# Reading a Nanobody Interface on an Ester Cyclase

Picture a tryptophan on a strand of an Actinomycetes ester cyclase, beside a helix carrying both acidic and oily side chains. That is the site our nanobody faces.

Here is the target: MNLLEQKYERWNSRDFEGAAACYTEDGTHHDQTLGLTWTPKEFAEFTKLMFDVIPELRFEIVHSFQTDSYVAGELVMYGRFENDIGDVKATGKPLKVHVATFGEIRDGKIHRMTDYYNKLELTGEA

And here is the starting nanobody: QVQLVESGGGLVQAEGSLRLSCLVSGDISEYAMYGWYRQAPGKQREFVARINGFGVLKYADSVRGRFTISKDNSKKTLYLQMGSLQPEDTAVYYCRLSSPEFYWGQGTQVTVSS

Backbone model:
């Protein structure tokens, strides 16, 4: 089971601290679409918040690949906004967000992970 | 290029108040996460307060109820209102922006005398 599979298995099981532990201590997670960077602890806190507004949130891995230095994958995020978050209104419509993710591996852990996706699929306007 | 400039630090007596400001310049995401951190002499930098791009607030336990983080998007300014200040709040205070990368200000000194 590669690092991406381990991370998302823990994430889907609501083990956010375990998912964050897949990163190096000084690692980072990047959302390229929204232009954000987190530490792994901050990302775990953000993903807990996301489950408050999308309680059925889950990821499926379509493809994943790992070398000694890199991990990458194609994911689909499923869910439904059940509560508003900021200006994003809960429409009740199902979400299907296609995500490309790429990571650098250091010391057997994720050191830098970057996600790319279409923001319109996240907002439900696609 | 993103730049952060803190101001509003100074010397204040215990139980006093200060308001810190952080002027943000450059091209930043509307979803940017803003935070305040502090570093006392001989200690590691520690989290004080954060507001994420969706307006959700978080505070360190040591400052909850005494400090308030806020931002004014039209002025591109982050604030930290600090009340009921105690000598242990003495530190250099830094603002941080996490969009697109981590950016830090130069810091502003807050000194609380007994």
């Amino acid at each position: 089971m590669n690092l991406l599979e381990q991370k998302y298995e823990r994430w889907n099981s609501r083990d956010f601290e375990g998912a964050a532990a897949c990163y190096t201590e000084d690692g980072t997670h990047h959302d390229q679409t929204l232009g954000l960077t987190w530490t792994p602890k901050e990302f775990a806190e953000f993903t807990k918040l996301m489950f408050d507004v999308i309680p059925e949130l889950r990821f499926e891995i379509v493809h994943s690949f790992q070398t000694d230095s890199y991990v990458a994958g194609e994911l689909v995020m499923y869910g439904r906004f059940e509560n508003d978050i900021g200006d994003v209104k809960a429409t009740g419509k199902p979400l299907k967000v296609h995500v490309a993710t790429f990571g650098e591996i250091r010391d057997g852990k994720i050191h830098r992970m970057t996600d790319y996706y279409n923001k319109l699929e996240l907002t439900g306007e696609a | 290029q993103v730049q952060l400039v803190e101001s509003g630090g100074g010397l204040v007596q215990a139980e006093g108040s200060l308001r810190l400001s952080c002027l943000v310049s450059g091209d930043i995401s509307e979803y940017a996460m803003y935070g305040w951190y502090r570093q006392a002499p001989g200690k590691q930098r520690e989290f004080v307060a954060r507001i994420n791009g969706f307006g959700v607030l978080k505070y360190a336990d040591s400052v909850r109820g005494r400090f308030t983080i806020s931002k004014d998007n039209s002025k591109k300014t982050l604030y930290l209102q600090m009340g009921s200040l105690q000598p242990e709040d003495t530190a250099v205070y830094y603002c941080r922006l996490s969009s697109p990368e981590f950016y830090w200000g130069q810091g502003t000194q807050v000194t609380v005398s007994s």

Every structure and binding effect here is a computed prediction, and none is measured. Numbering runs sequentially along each chain, without an antibody scheme.

The tryptophan is target W38, and the binder's M33 and F102 rest on it. The binder's CDR3 follows target G35 and T37, while its Y37, R50 and R96 meet target E42 on the helix. Its F54, in CDR2, lies against target F46, I85 and V88.

Each variant is built on the best design so far, and its mutations carry forward only if it takes the lead. Residues belong to the binder unless I label them as the target's.

## 1. R96->L, S98->R, S99->E

We begin in CDR3, where R96 forms a salt bridge with target E42, S98 pairs backbones with target T37, and S99 hydrogen-bonds to the target G35 backbone. Here's my read on these mutations: probably a large loss in affinity. No reliable pose emerges, so the cause is uncertain, though leucine cannot replace arginine's charge.

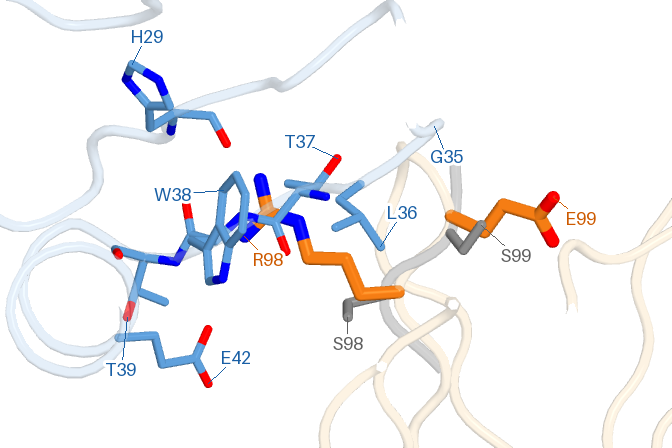
S98->R and S99->E are laid onto the earlier pose near target G35, T37 and E42, with old side chains gray, new ones orange and target residues blue. In every panel, a dashed line is a polar contact in that particular model; a bond that most other predictions lack is treated as absent in the text.

## 2. N52->Y, S99->G

N52, in CDR2, only grazes target L49, and S99 bonds to target G35. When these mutations are modeled, the complex is stabilized, and we keep both. Y52 lies against target W38, F46 and L49, while G99 pairs backbones with target T37. The ring plausibly covers an oily patch that asparagine leaves open, but the credit cannot be divided.

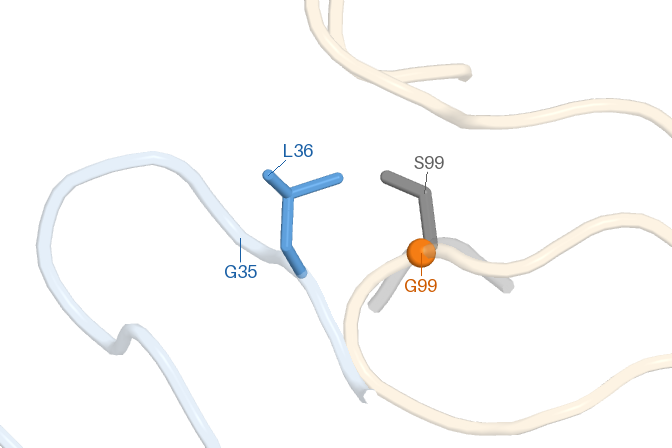
S99->G appears beside target G35 and L36.

## 3. Y52->N, G99->S, P100->R

We undo both changes, giving up the ring on target W38, F46 and L49, and replace P100, whose backbone bonds to target T37. This variant, set against the best design so far, is predicted to be an equivalent binder. N52 hardly reaches the target, but S99 holds target T37 and R100 adds packing and backbone pairing with target G35. Those additions may offset the missing ring.

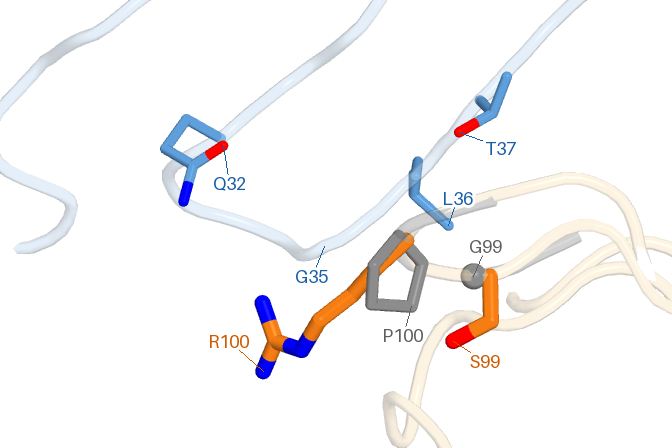
P100->R and G99->S are shown with target Q32, G35, L36 and T37.

## 4. S98->N

S98 now hydrogen-bonds to the target T37 backbone. Through S98->N alone, predicted affinity rises, and asparagine stays. It keeps that bond and adds one to target E42, although R50 loses its bridge to that glutamate. The longer amide seems well sized to link the target's strand and helix.

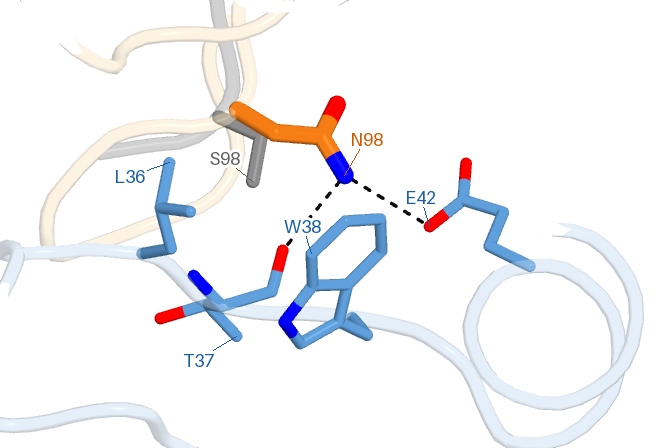
S98->N is shown among target L36, T37, W38 and E42.

## 5. N98->S, G99->S, P100->R

All of these CDR3 residues bond to target T37, and N98 also reaches target E42. With these mutations, the binder is predicted to grip the target worse. R100 picks up target G35 and R50 regains target E42, but S98 falls short of the glutamate. Losing the amide is a likely cost.

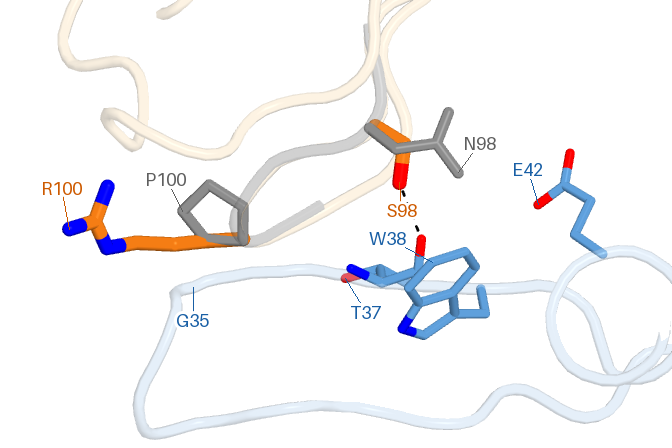
P100->R and N98->S appear with target G35, T37, W38 and E42.

## 6. P100->D

P100 meets target T37 through its backbone. P100->D is expected to leave affinity intact, so proline stays. Aspartate keeps that bond and pairs backbones with target G35, using an amide hydrogen that proline lacks. That extra bond evidently brings no clear gain here.

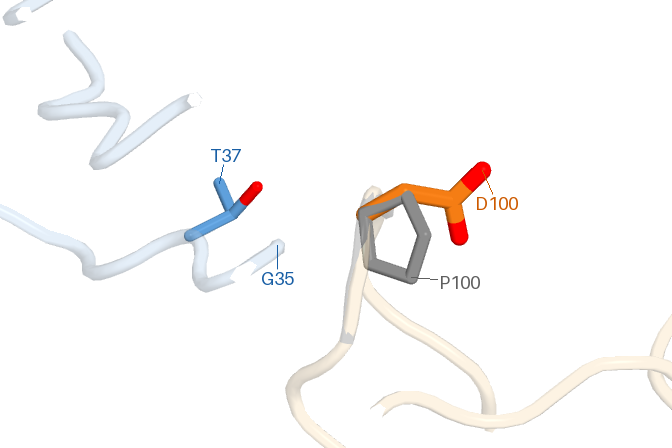
P100->D is shown beside target G35 and T37.

## 7. S29->T, G99->T, P100->F

S29, in CDR1, bonds to the target L34 backbone, while G99 and P100 hold target T37. My read on this set: probably no real difference. T29 shifts to target G35, T99 keeps the backbone bonds, and F100 rests on target Q32 and G35. Main-chain contacts probably explain why this stretch accepts such different side chains.

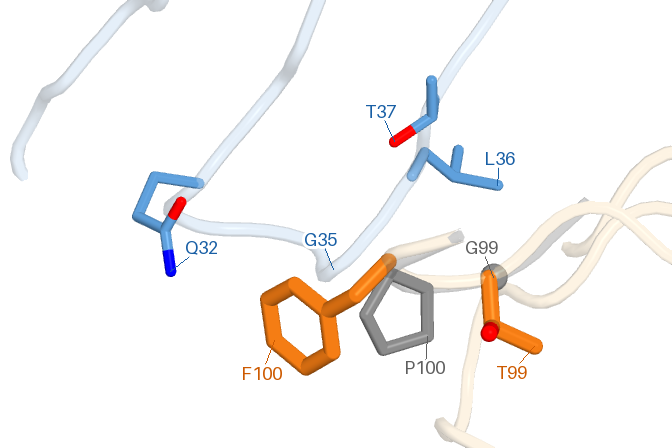
P100->F and G99->T appear with target Q32, G35, L36 and T37.

## 8. K58->S, P100->R, F102->L

K58, in CDR2, just brushes target E45, P100 bonds to target T37, and F102 spreads over target T28, T37, W38 and T39. In the model, these mutations stabilize the complex, and all carry forward.

S58 makes no lasting contact, and L102 touches only target T37. R100 and S29 both bond to and rest on target G35, and R50 recovers target E42. The smaller leucine may let the loop settle, but no mutation is isolated.

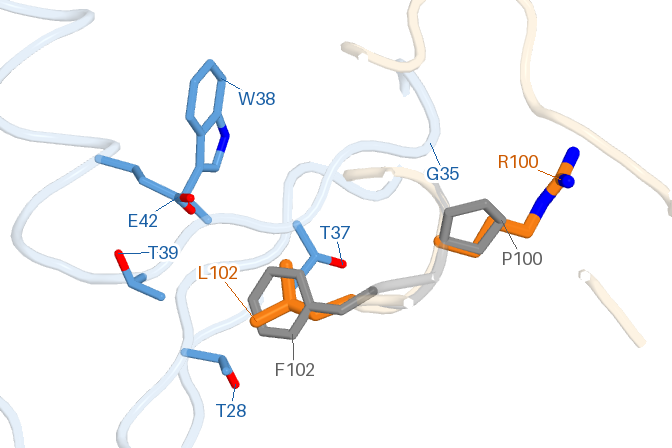
F102->L and P100->R are shown with target T28, G35, T37, W38, T39 and E42.

## 9. R50->K, Y52->D

In CDR2, R50 bridges target E42 and E45, and Y52 covers target W38, F46 and L49. This variant, against the best design so far, is predicted to be a much weaker binder. Neither new residue keeps a stable contact. Lysine preserves the charge but perhaps lacks the reach, and aspartate is a poor match for an oily patch near glutamates.

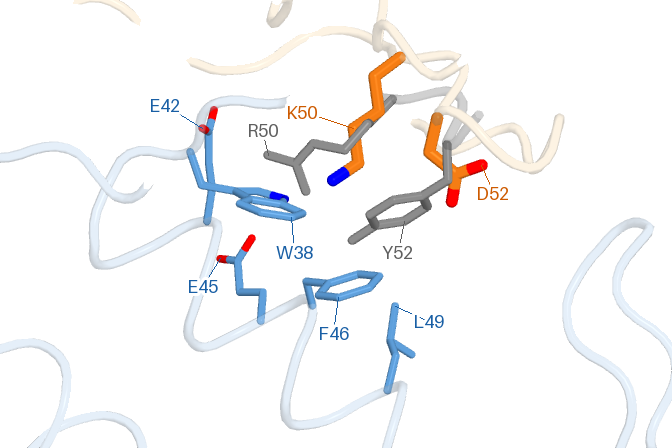
Y52->D and R50->K face target W38, E42, E45, F46 and L49.

## 10. Y52->N, N98->Q

Y52 sits on that oily patch, and N98 links target T37 and E42. With this pair of mutations, predicted affinity falls sharply. N52 loses touch, F54 slips off target F46 and L49, and Q98 keeps target T37 but misses E42. Tyrosine may support its aromatic neighbor, and glutamine may be too long.

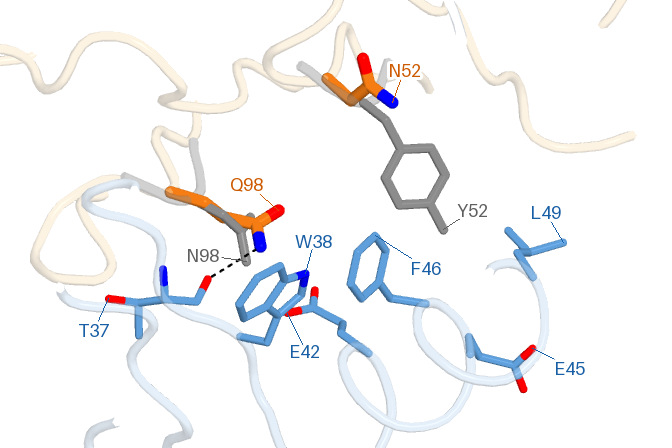
N98->Q and Y52->N appear with target T37, W38, E42, F46 and L49.

## 11. S29->W, F54->G

S29 nestles against target G35. F54 contacts target F46, L49, M50 and I85, and pairs backbones with target D87. With these mutations, the modeled grip is worse. W29 finds no steady partner, G54 only skims target D87, and E101 loses its bridge to target R112. Glycine presumably leaves the hydrophobic surface uncovered, though tryptophan may contribute.

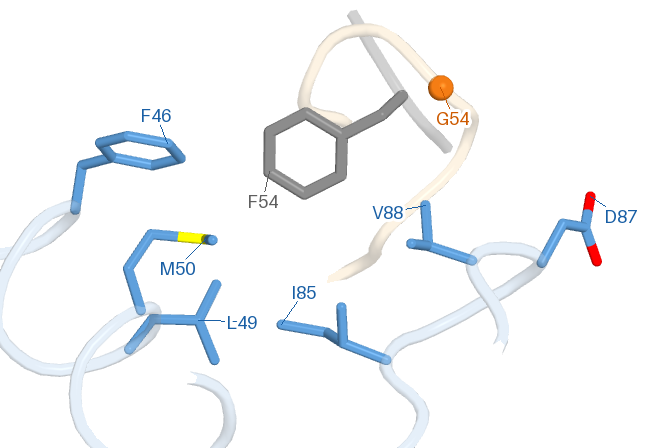
F54->G is shown with target F46, L49, M50, I85, D87 and V88.

## 12. S29->F, N98->W

S29 bonds to target G35, and N98 to target T37 and E42. These mutations are expected to lower affinity greatly. W98 lies on target W38 and still bonds to target E42, but loses the target T37 backbone. F29 scarcely meets the target, and R100 stops packing on target G35. The bulky rings probably disturb the fit along the strand.

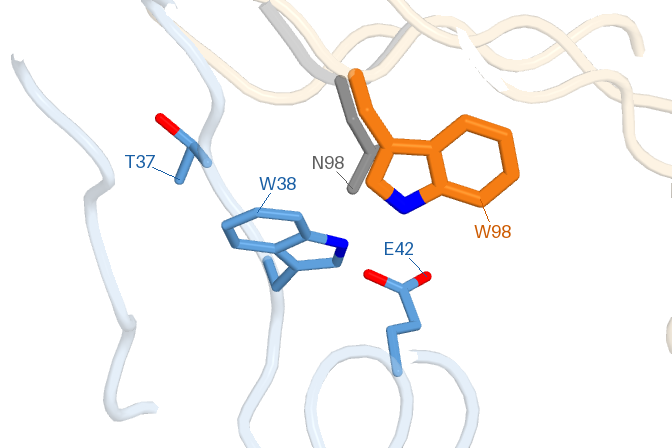
N98->W appears beside target T37, W38 and E42.

## 13. R50->F, Y52->F, G99->K

R50 pairs with the target's helix glutamates, Y52 covers the oily patch, and G99 follows target T37. My read here: probably a large loss in affinity. There is no trustworthy pose to inspect. A ring in place of arginine, facing acids, is my suspect, but that is inference from chemistry alone.

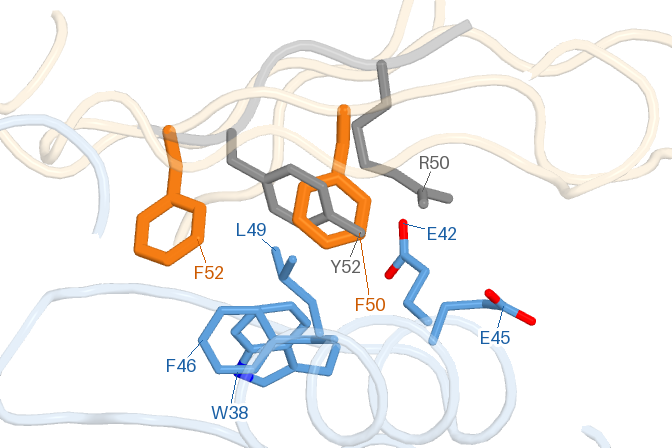
Y52->F and R50->F are shown with target W38, E42, E45, F46 and L49.

## 14. N98->S, G99->D, R100->D

This stretch of CDR3 holds target G35, T37 and E42. When the mutations are modeled, the complex is strongly destabilized. The aspartates retain backbone pairing, but S98 makes only glancing contact and S29 leaves target G35. Aspartate at 100 is tolerated in variant 6, so I suspect the missing amide or the accumulated negative charge.

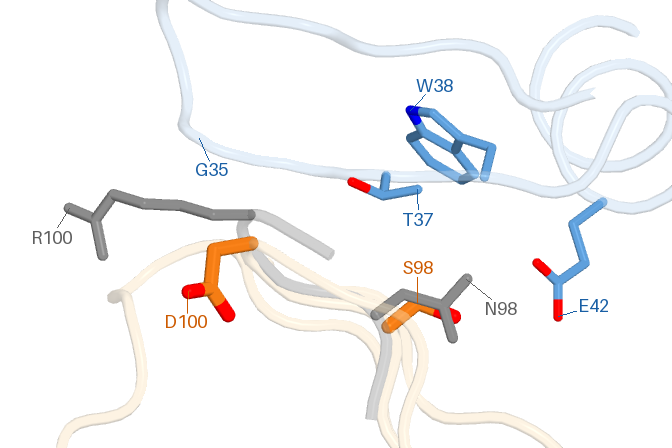
R100->D and N98->S appear with target G35, T37, W38 and E42.

## 15. M33->E

M33, in CDR1, rests on target W38 and E42. The M33->E variant is predicted to bind more weakly than the best design so far. Glutamate touches target L36 and W38, even hydrogen-bonding to the tryptophan, but leaves target E42. Burying an acid near another acid probably costs more than that bond returns.

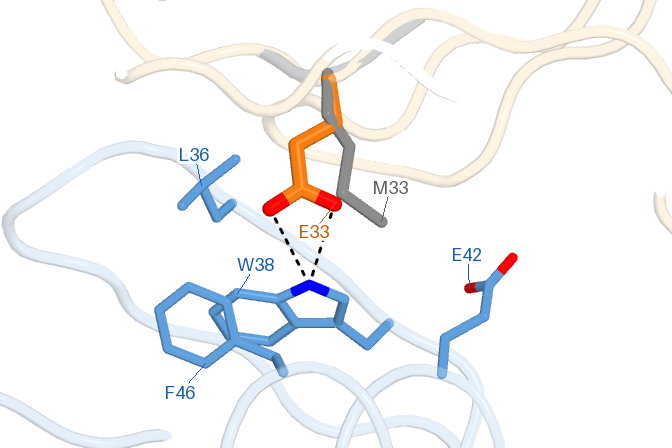
M33->E is shown among target L36, W38, E42 and F46.

## 16. G99->S, R100->P

G99 and R100 bond to target T37, and R100 also holds target G35. Through these reversions, predicted affinity holds steady, and the lead is unchanged. P100 keeps only target T37, but S99 bonds to target G35 and N98 pairs backbones with target T37. The loop seems to have another way of following the strand.

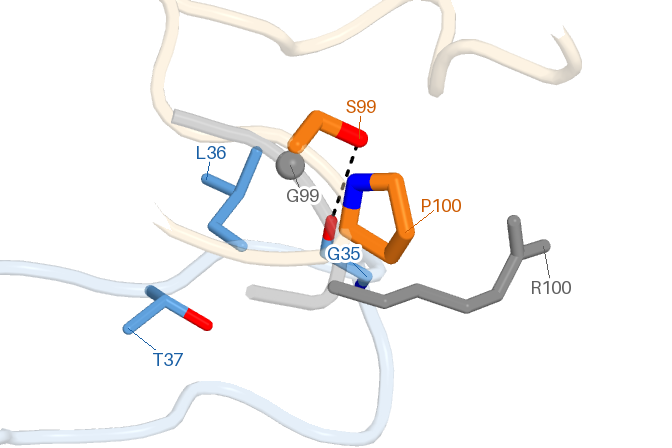
R100->P and G99->S appear with target G35, L36 and T37.

## 17. R50->F, F54->R, R100->L

R50 bridges target E42 and E45, F54 covers the surface around target F46 and I85, and R100 lies on target G35. With these mutations, the predicted grip is far worse. L100 reproduces arginine's contacts, which points toward CDR2. F50 loses the salt bridges, and R54 trades hydrophobic packing for a bridge to target D87, apparently a poor exchange.

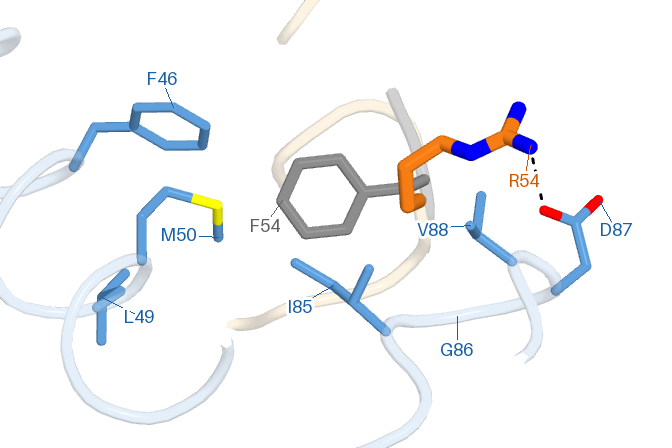
F54->R is shown with target F46, L49, M50, I85, D87 and V88.

## 18. N98->S, G99->S, L102->F

All of these residues touch target T37, and N98 also bonds to target E42. The mutations are expected to lower affinity substantially. S99 keeps the backbone bonds and F102 regains target W38 and T39, but S98 misses target E42. The missing amide may matter again, though the contacts do not explain so large a drop.

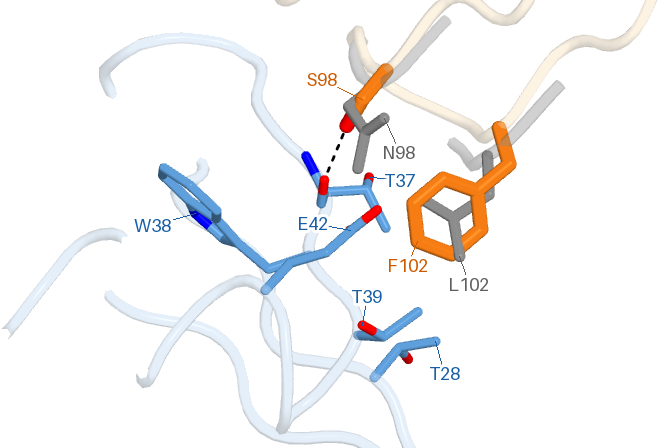
L102->F and N98->S appear with target T28, T37, W38, T39 and E42.

## What this target wants

The overall best is variant 8, carrying N52->Y, K58->S, S98->N, S99->G, P100->R and F102->L. It has a confidently modeled interface and is predicted to bind far better than the start.

Here is its sequence: QVQLVESGGGLVQAEGSLRLSCLVSGDISEYAMYGWYRQAPGKQREFVARIYGFGVLSYADSVRGRFTISKDNSKKTLYLQMGSLQPEDTAVYYCRLNGRELYWGQGTQVTVSS

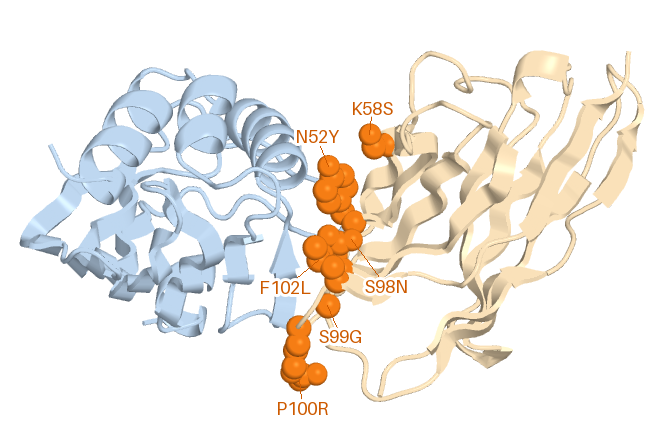
The whole final complex shows the target in pale blue, the binder in pale orange and the changed side chains as orange spheres.

The predictions favor aromatic Y52 and F54 over the patch formed by target W38, F46, L49, M50 and I85, with uncharged M33 alongside. For target E42 and E45, they favor positive and hydrogen-bonding partners: R50, R96, Y37 and N98, whose advantage over serine is shown in isolation.

Along target G35 and T37, they favor a small residue at 29 and backbone bonding from 99 and 100, where side chains can vary. Y31 near target K119 and E101 against target R112 complete the interface, though neither is tested.

They disfavor an acid at 33. With less certainty, because these mutations come in groups, they also disfavor replacing R50 or R96, removing the rings at 52 or 54, putting bulk at 29 or 98, and placing acids at both 99 and 100.